# Recognition of an Enterobacterales ABC transporter by a minibinder

The target is an ABC transporter from Enterobacterales, possibly a single domain of it.

Target sequence: MTCVMVTHDQEEAMTMAGRIAIMNRGKFVQIGEPEEIYEHPTTRHSAEFIGSVNVFEGLVKERLEDGLVLSSPGLMHPLKVDPDASVVDNVPVWVALRPEKIMLCDEPPADGYNFAVGEVIHIAYLGDLSIYHVRLQSGQMLSAQLQNEHRHRKGTPTWGDEVRLCWDADSCVVLTV

Starting binder: MKKNKDFLAIAIQNADENLDVKKEQIREAAKEGGLLEQLKEFGMTPEQIKEFEEFLKELEKEQ

Backbone model:
Amino acid sequence: MTCVMVTHDQEEAMTMAGRIAIMNRGKFVQIGEPEEIYEHPTTRHSAEFIGSVNVFEGLVKERLEDGLVLSSPGLMHPLKVDPDASVVDNVPVWVALRPEKIMLCDEPPADGYNFAVGEVIHIAYLGDLSIYHVRLQSGQMLSAQLQNEHRHRKGTPTWGDEVRLCWDADSCVVLTV
Amino acid sequence: MKKNKDFLAIAIQNADENLDVKKEQIREAAKEGGLLEQLKEFGMTPEQIKEFEEFLKELEKEQ
């Protein structure tokens, strides 16, 4: 006997379901286990339905042996993501980046990719973790989930601080729809 | 951890109405056809597809 639940509430779905079928406009857009949908969304709809996500609009500007380089109006520095042969140069794509994949960094990455500088405008304290809401130089908001154990007096950001946030190429999910 | 492997959640975009409205959206999608084929394409087992089909039949009886 299988239970089927209908919901618009991602917490209900993530908590109770062994499998989630996301429906948009009368069609299933993605079906899978919660972790699969969270880590490997196939559409912006899927990425935005489950969990918190940062989304950057992007254009492929350069193809490297080990990745794609994208520009985004939301970022002052280029994105580098894993190679993806399905992505077409200069056709708009979307890059999904989960807040927990983002880290504070003291120095810009040596390759010049995958970082942003912004101002902390809100901190949501959750105990072990905090969600930092950062206004980037472009004006785009970026949410980062950071562990509170890094909140010793020195180096712990507070609101109004300028911070540098960085992430790995394999933390980005490129979406064409 | 797959404690509820037999539990399927149907998550509907922009469904902020009560349960009856969500059920009607599924009925409308079922009339357009292709839902079961989509489940097959996404790799659901025949048993899971049969259970969803029974869910659709029960949904029709409620109306």

The structures and binding effects described here, however plausible, are computed rather than measured.

## The binder's strand and its flanking contacts

Round 1 tests Q13K+K22S+L39R. Binder Q13 hydrogen-bonds to target M23 and H45, binder K22 touches target V6 and H8, and binder L39 rests on target F28. These replacements are expected to lower affinity, so the starting design remains the parent. No reliable bound structure emerges, though placing a charge against the aromatic F28 is one plausible cost.

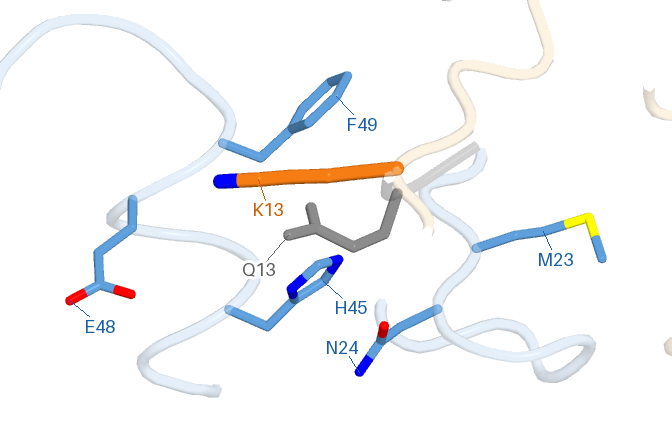
Q13K near target M23, H45 and F49, with the old side chain gray, the new one orange and target residues blue. The close-ups each come from a single predicted structure, whose polar contacts are dashed; some don't hold up in repeat predictions, and the text doesn't count them.

Round 2 makes F7M+A11P in the binder's strand. F7 lies against target C3, M5, M16 and A17, while A11 touches target I22 and F49 and pairs with the backbone of A21 and M23. In the prediction, the two replacements make the design bind far better, and it becomes the parent. Binder M7 keeps the old contacts except target M16. Binder P11, which has no amide hydrogen, gives up the backbone pairing and sits against target I20 and F49. A flexible methionine and a rigid proline may seat the strand better, but their effects are not separated.

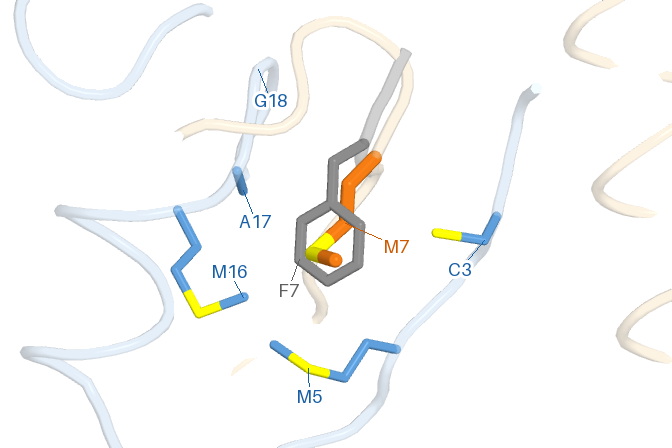
F7M among target C3, M5, M16 and A17.

Round 3 combines K3L, at a loop residue touching target M16, with F52V, at a third-helix residue touching target V4 and F28. The variant is predicted to lose much of its affinity and is set aside. Binder L3 still meets target M16, but V52 no longer reaches target F28, suggesting that valine is too short.

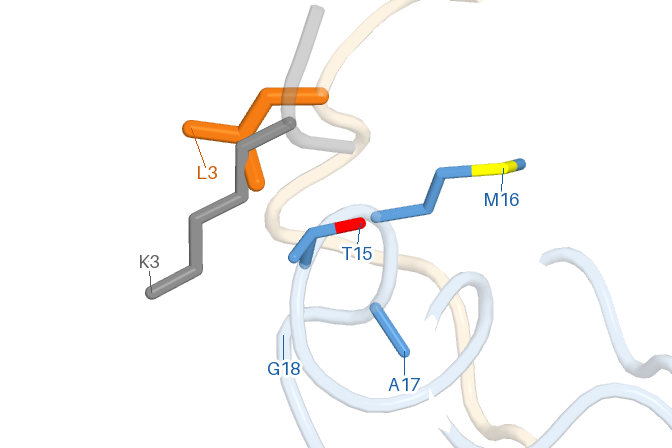
K3L beside target T15, M16, A17 and G18.

## The patch around target F28

Round 4 introduces E17G+L36A+F42L. Binder E17 and L36 make no lasting target contact, whereas F42, on the second helix, covers target F28, V29, Q30 and I31. The combination is expected to lower affinity sharply, and the parent stays. Its placement on the target is uncertain; leucine may cover this stretch less well than a broad aromatic ring.

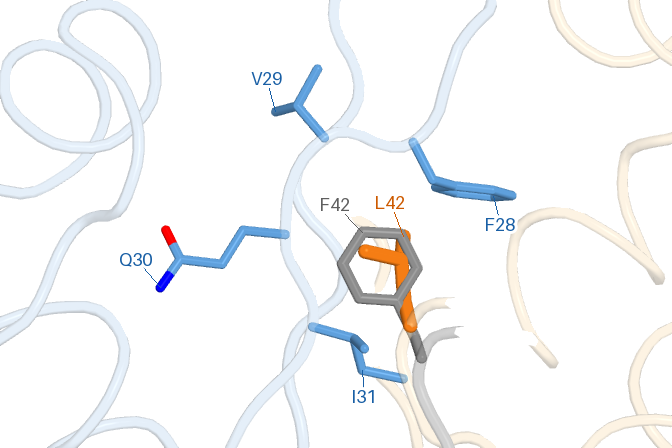
F42L against target F28, V29, Q30 and I31.

Round 5 tries M7F+F42N+F52L. Binder M7 touches target C3, M5 and A17, and both phenylalanines lean on target F28. The set makes predicted binding far worse than the parent's, with no dependable bound arrangement. Removing two rings from one patch is a likely cause, although the return to binder F7 may contribute.

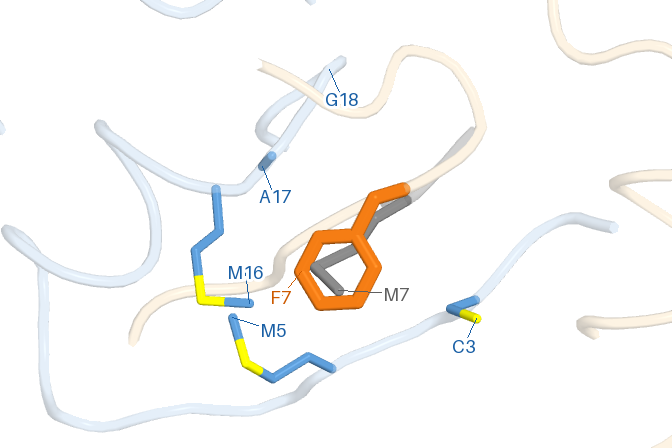
M7F beside target C3, M5 and A17.

## The N-terminal loop and the helix surfaces

Round 6 pairs K3R+Q48E. Binder K3 touches target M16, and Q48, on the third helix, only grazes target R19. The variant is predicted to keep about the parent's affinity and is not adopted. Binder R3 hydrogen-bonds to the backbone of target M14 and A17, and binder E48 forms a salt bridge with target R19. Such polar contacts may only repay the cost of displacing water.

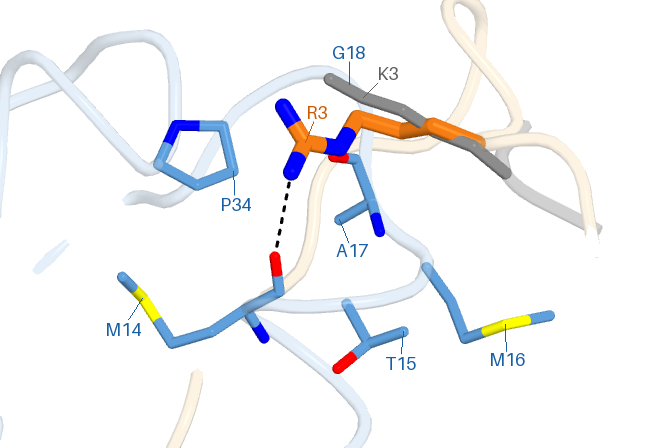
K3R near target M14, M16, A17 and P34.

Round 7 makes L35V+Q38M in the second helix. Both old residues touch target F28, and Q38 also bonds to its backbone and lies against target K27. The pair is expected to lower affinity greatly and is dropped. No trustworthy complex is obtained, but valine's shorter reach and methionine's lack of an amide could both matter.

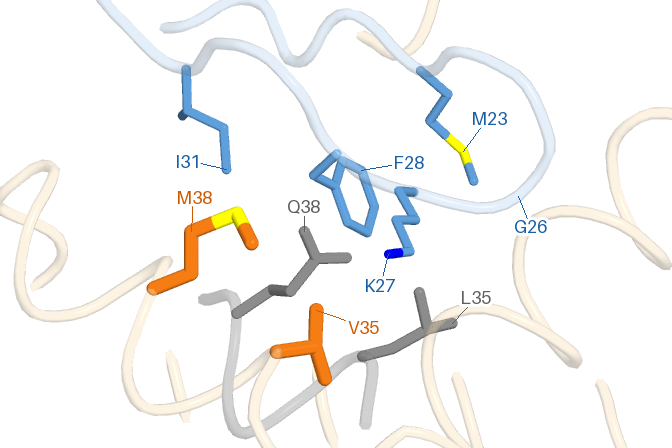
Q38M and L35V around target M23, K27 and F28.

Round 8 tests K3R+E51A, at residues touching target M16 and T2, respectively. The modelled design binds about as well as the parent, which is retained. Binder R3 forms a salt bridge with target E35, and A51 still touches target T2, while binder M1 leaves target M16. Small gains and losses may cancel.

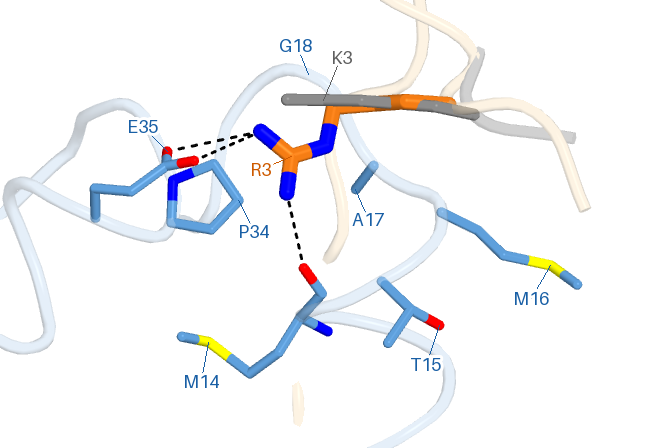
K3R with target M14, M16, P34 and E35.

## The centre of the strand

Round 9 introduces M7L+L8I+P11D. Binder M7 touches target C3, M5 and A17; L8 touches target V4, R19 and A21; and P11 touches target I20 and F49. The variant is predicted to lose affinity, so the parent stands. Binder L7 preserves its position's contacts and D11 restores pairing with target A21 and M23, but I8 trades its packing partners for target T2. Extra backbone bonds apparently do not offset the altered packing and added charge.

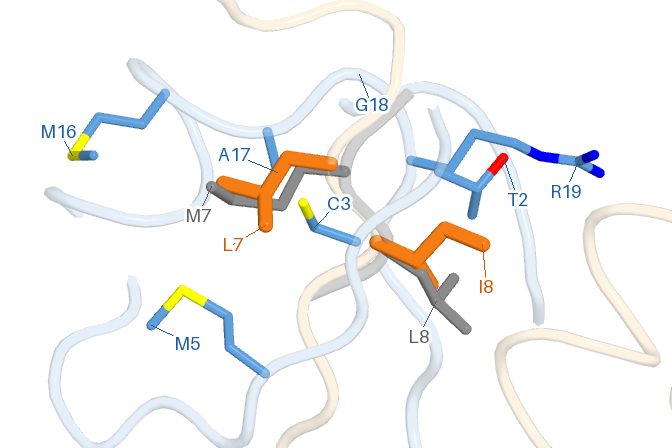
M7L and L8I among target T2, C3, M5 and R19.

Round 10 tries A9D+L35T+Q38W. Binder A9 faces target A13 and pairs with the target backbone at R19 and A21, while the two helix residues touch target F28. Together the replacements make predicted binding far worse and are discarded. The binder cannot be placed with confidence; a carboxylate in alanine's small space is one possible reason, disruption around target F28 another.

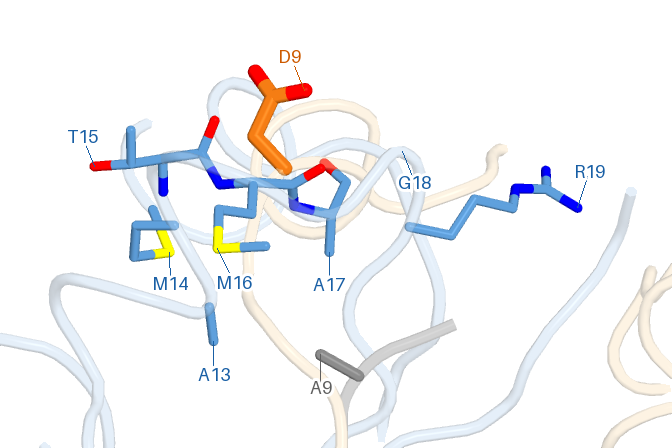
A9D laid onto the parent's pose, near target A13, A17 and R19.

Round 11 makes K5N+A9E+Q13W. Binder K5 brushes target G18, A9 faces target A13, and Q13 rests on target F49. This set is expected to lower affinity steeply and is not kept. Binder N5 remains peripheral, E9 adds contacts with target M5, T7 and A17, and W13 spreads over target H45, E48 and F49. Burying glutamate among largely nonpolar neighbours may outweigh the added contact.

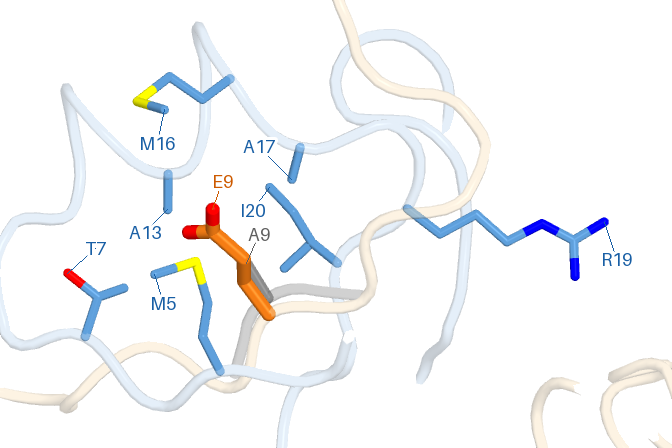
A9E among target M5, T7, A13 and A17.

## The helices along target V4 to H8 and M23 to F28

Round 12 combines Q38L+F55I. Binder Q38 hydrogen-bonds to the backbone of target F28, and F55, on the third helix, covers target V4 and V6. The variant is predicted to lose a great deal of affinity, leaving the parent in place. No convincing complex results. Leucine cannot supply that hydrogen bond, and isoleucine may cover the valines poorly.

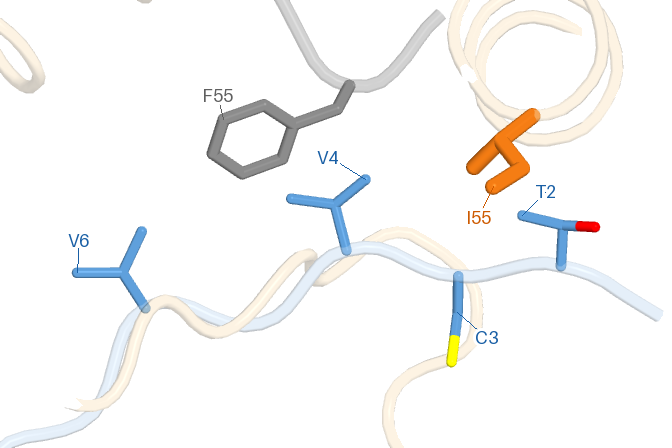
F55I laid onto the parent's pose, beside target V4 and V6.

Round 13 tests K3E+L19P+F55Y. Binder K3 touches target M16, first-helix L19 touches target V6 and T7, and F55 covers target V4 and V6. The replacements make computed binding far worse and are abandoned. Binder E3 only skims the target, P19 has no stable contact, and Y55 loses target V4. Charge reversal near target E35 and proline in a helix are both plausible costs.

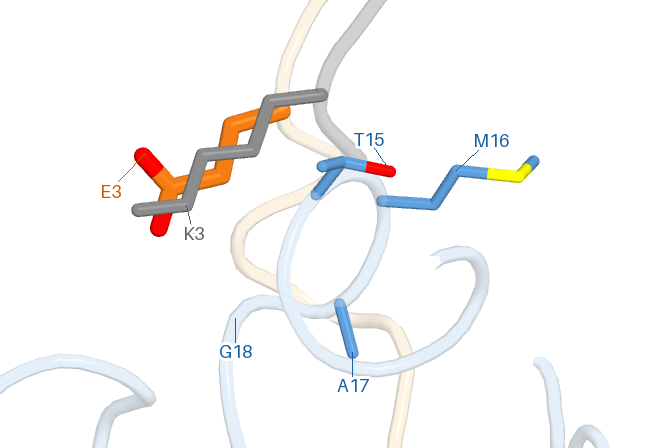
K3E beside target T15, M16, A17 and G18.

Round 14 introduces K3R+L19D+K22A. Binder K3 touches target M16, L19 touches target V6 and T7, and K22 also meets target V6. The combination is expected to raise affinity and becomes the parent. Binder R3 bonds to the target backbone and pairs with target E35, while A22 makes only glancing contact. Binder D19 hydrogen-bonds to both the backbone and side chain of target H8, despite the like charge of nearby target E12. Since K3R brings no net gain in two earlier pairings, the first-helix replacements probably contribute, though neither is isolated.

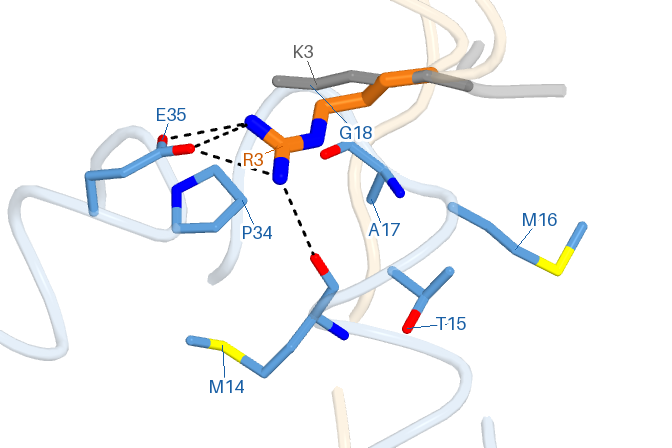
K3R among target M14, A17, P34 and E35.

Round 15 makes A29Q+F52Y. Binder A29 sits against target M23 and G26, and F52 spans target V4 and F28. The variant is predicted to lose much of the new parent's affinity and is rejected. Its bound geometry is unresolved, but glutamine may crowd a close approach, and tyrosine's hydroxyl may suit the nonpolar patch poorly.

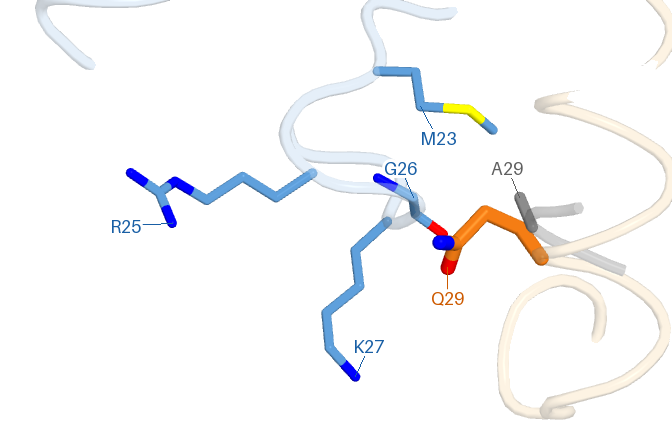
A29Q laid onto the parent's pose, near target M23 and G26.

Round 16 tries Q13N+A15P+I26L. In the binder's loop, Q13 touches target F49 and A15 touches target H8; first-helix I26 meets target V6 and M23. The replacements are expected to raise affinity and are carried forward. Binder N13 keeps its contact, P15 leaves the target, and L26 retains only target M23, which binder I10 and L35 now also touch. The contacts do not clearly explain the gain, though a stiffer loop or repacking around target M23 could.

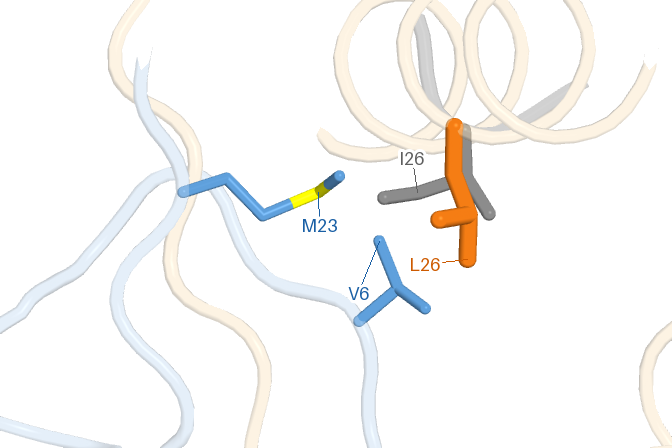
I26L beside target V6 and M23.

## The whole interface

The best design carries K3R+F7M+A11P+Q13N+A15P+L19D+K22A+I26L, from rounds 2, 14 and 16. It is predicted to bind far better than the starting binder, through a confidently modelled interface.

Best design: MKRNKDMLAIPINNPDENDDVAKEQLREAAKEGGLLEQLKEFGMTPEQIKEFEEFLKELEKEQ

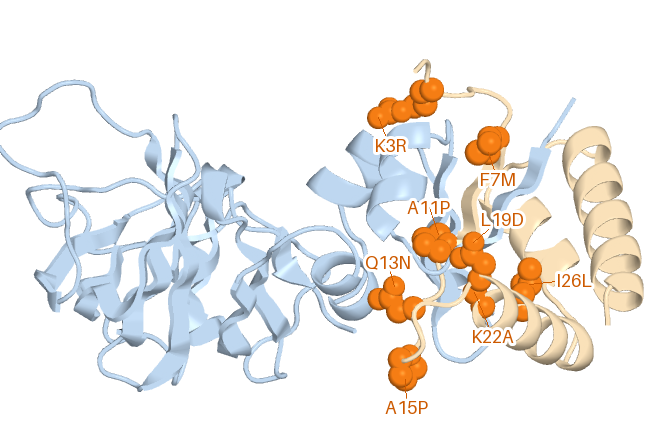
The whole final complex, with the target pale blue, the binder pale orange and side chains that differ from the start as orange spheres.

The predictions favor a binder strand, around positions 6 to 12, whose backbone pairs with target C3, M5 and T7 on one side and G18, R19 and A21 on the other. Its preferred side chains are nonpolar: methionine at 7 together with proline at 11, leucine at 8 and a small alanine at 9. They also favor enclosing target F28 with binder L35, L39, F42 and F52, while the amide of Q38 bonds to its backbone and F55 covers target V4 and V6. At the edges, binder arginine 3 near target E35 and aspartate 19 near target H8 are favored in combination with alanine 22.

The predictions disfavor variants with an acid at binder position 9, smaller residues in place of the helical phenylalanines, tyrosine at 52 or 55, or loss of the amide at 38. Each of these is tested alongside other replacements, so the individual cautions are inferences. Added hydrogen bonds and salt bridges do not by themselves ensure better predicted binding.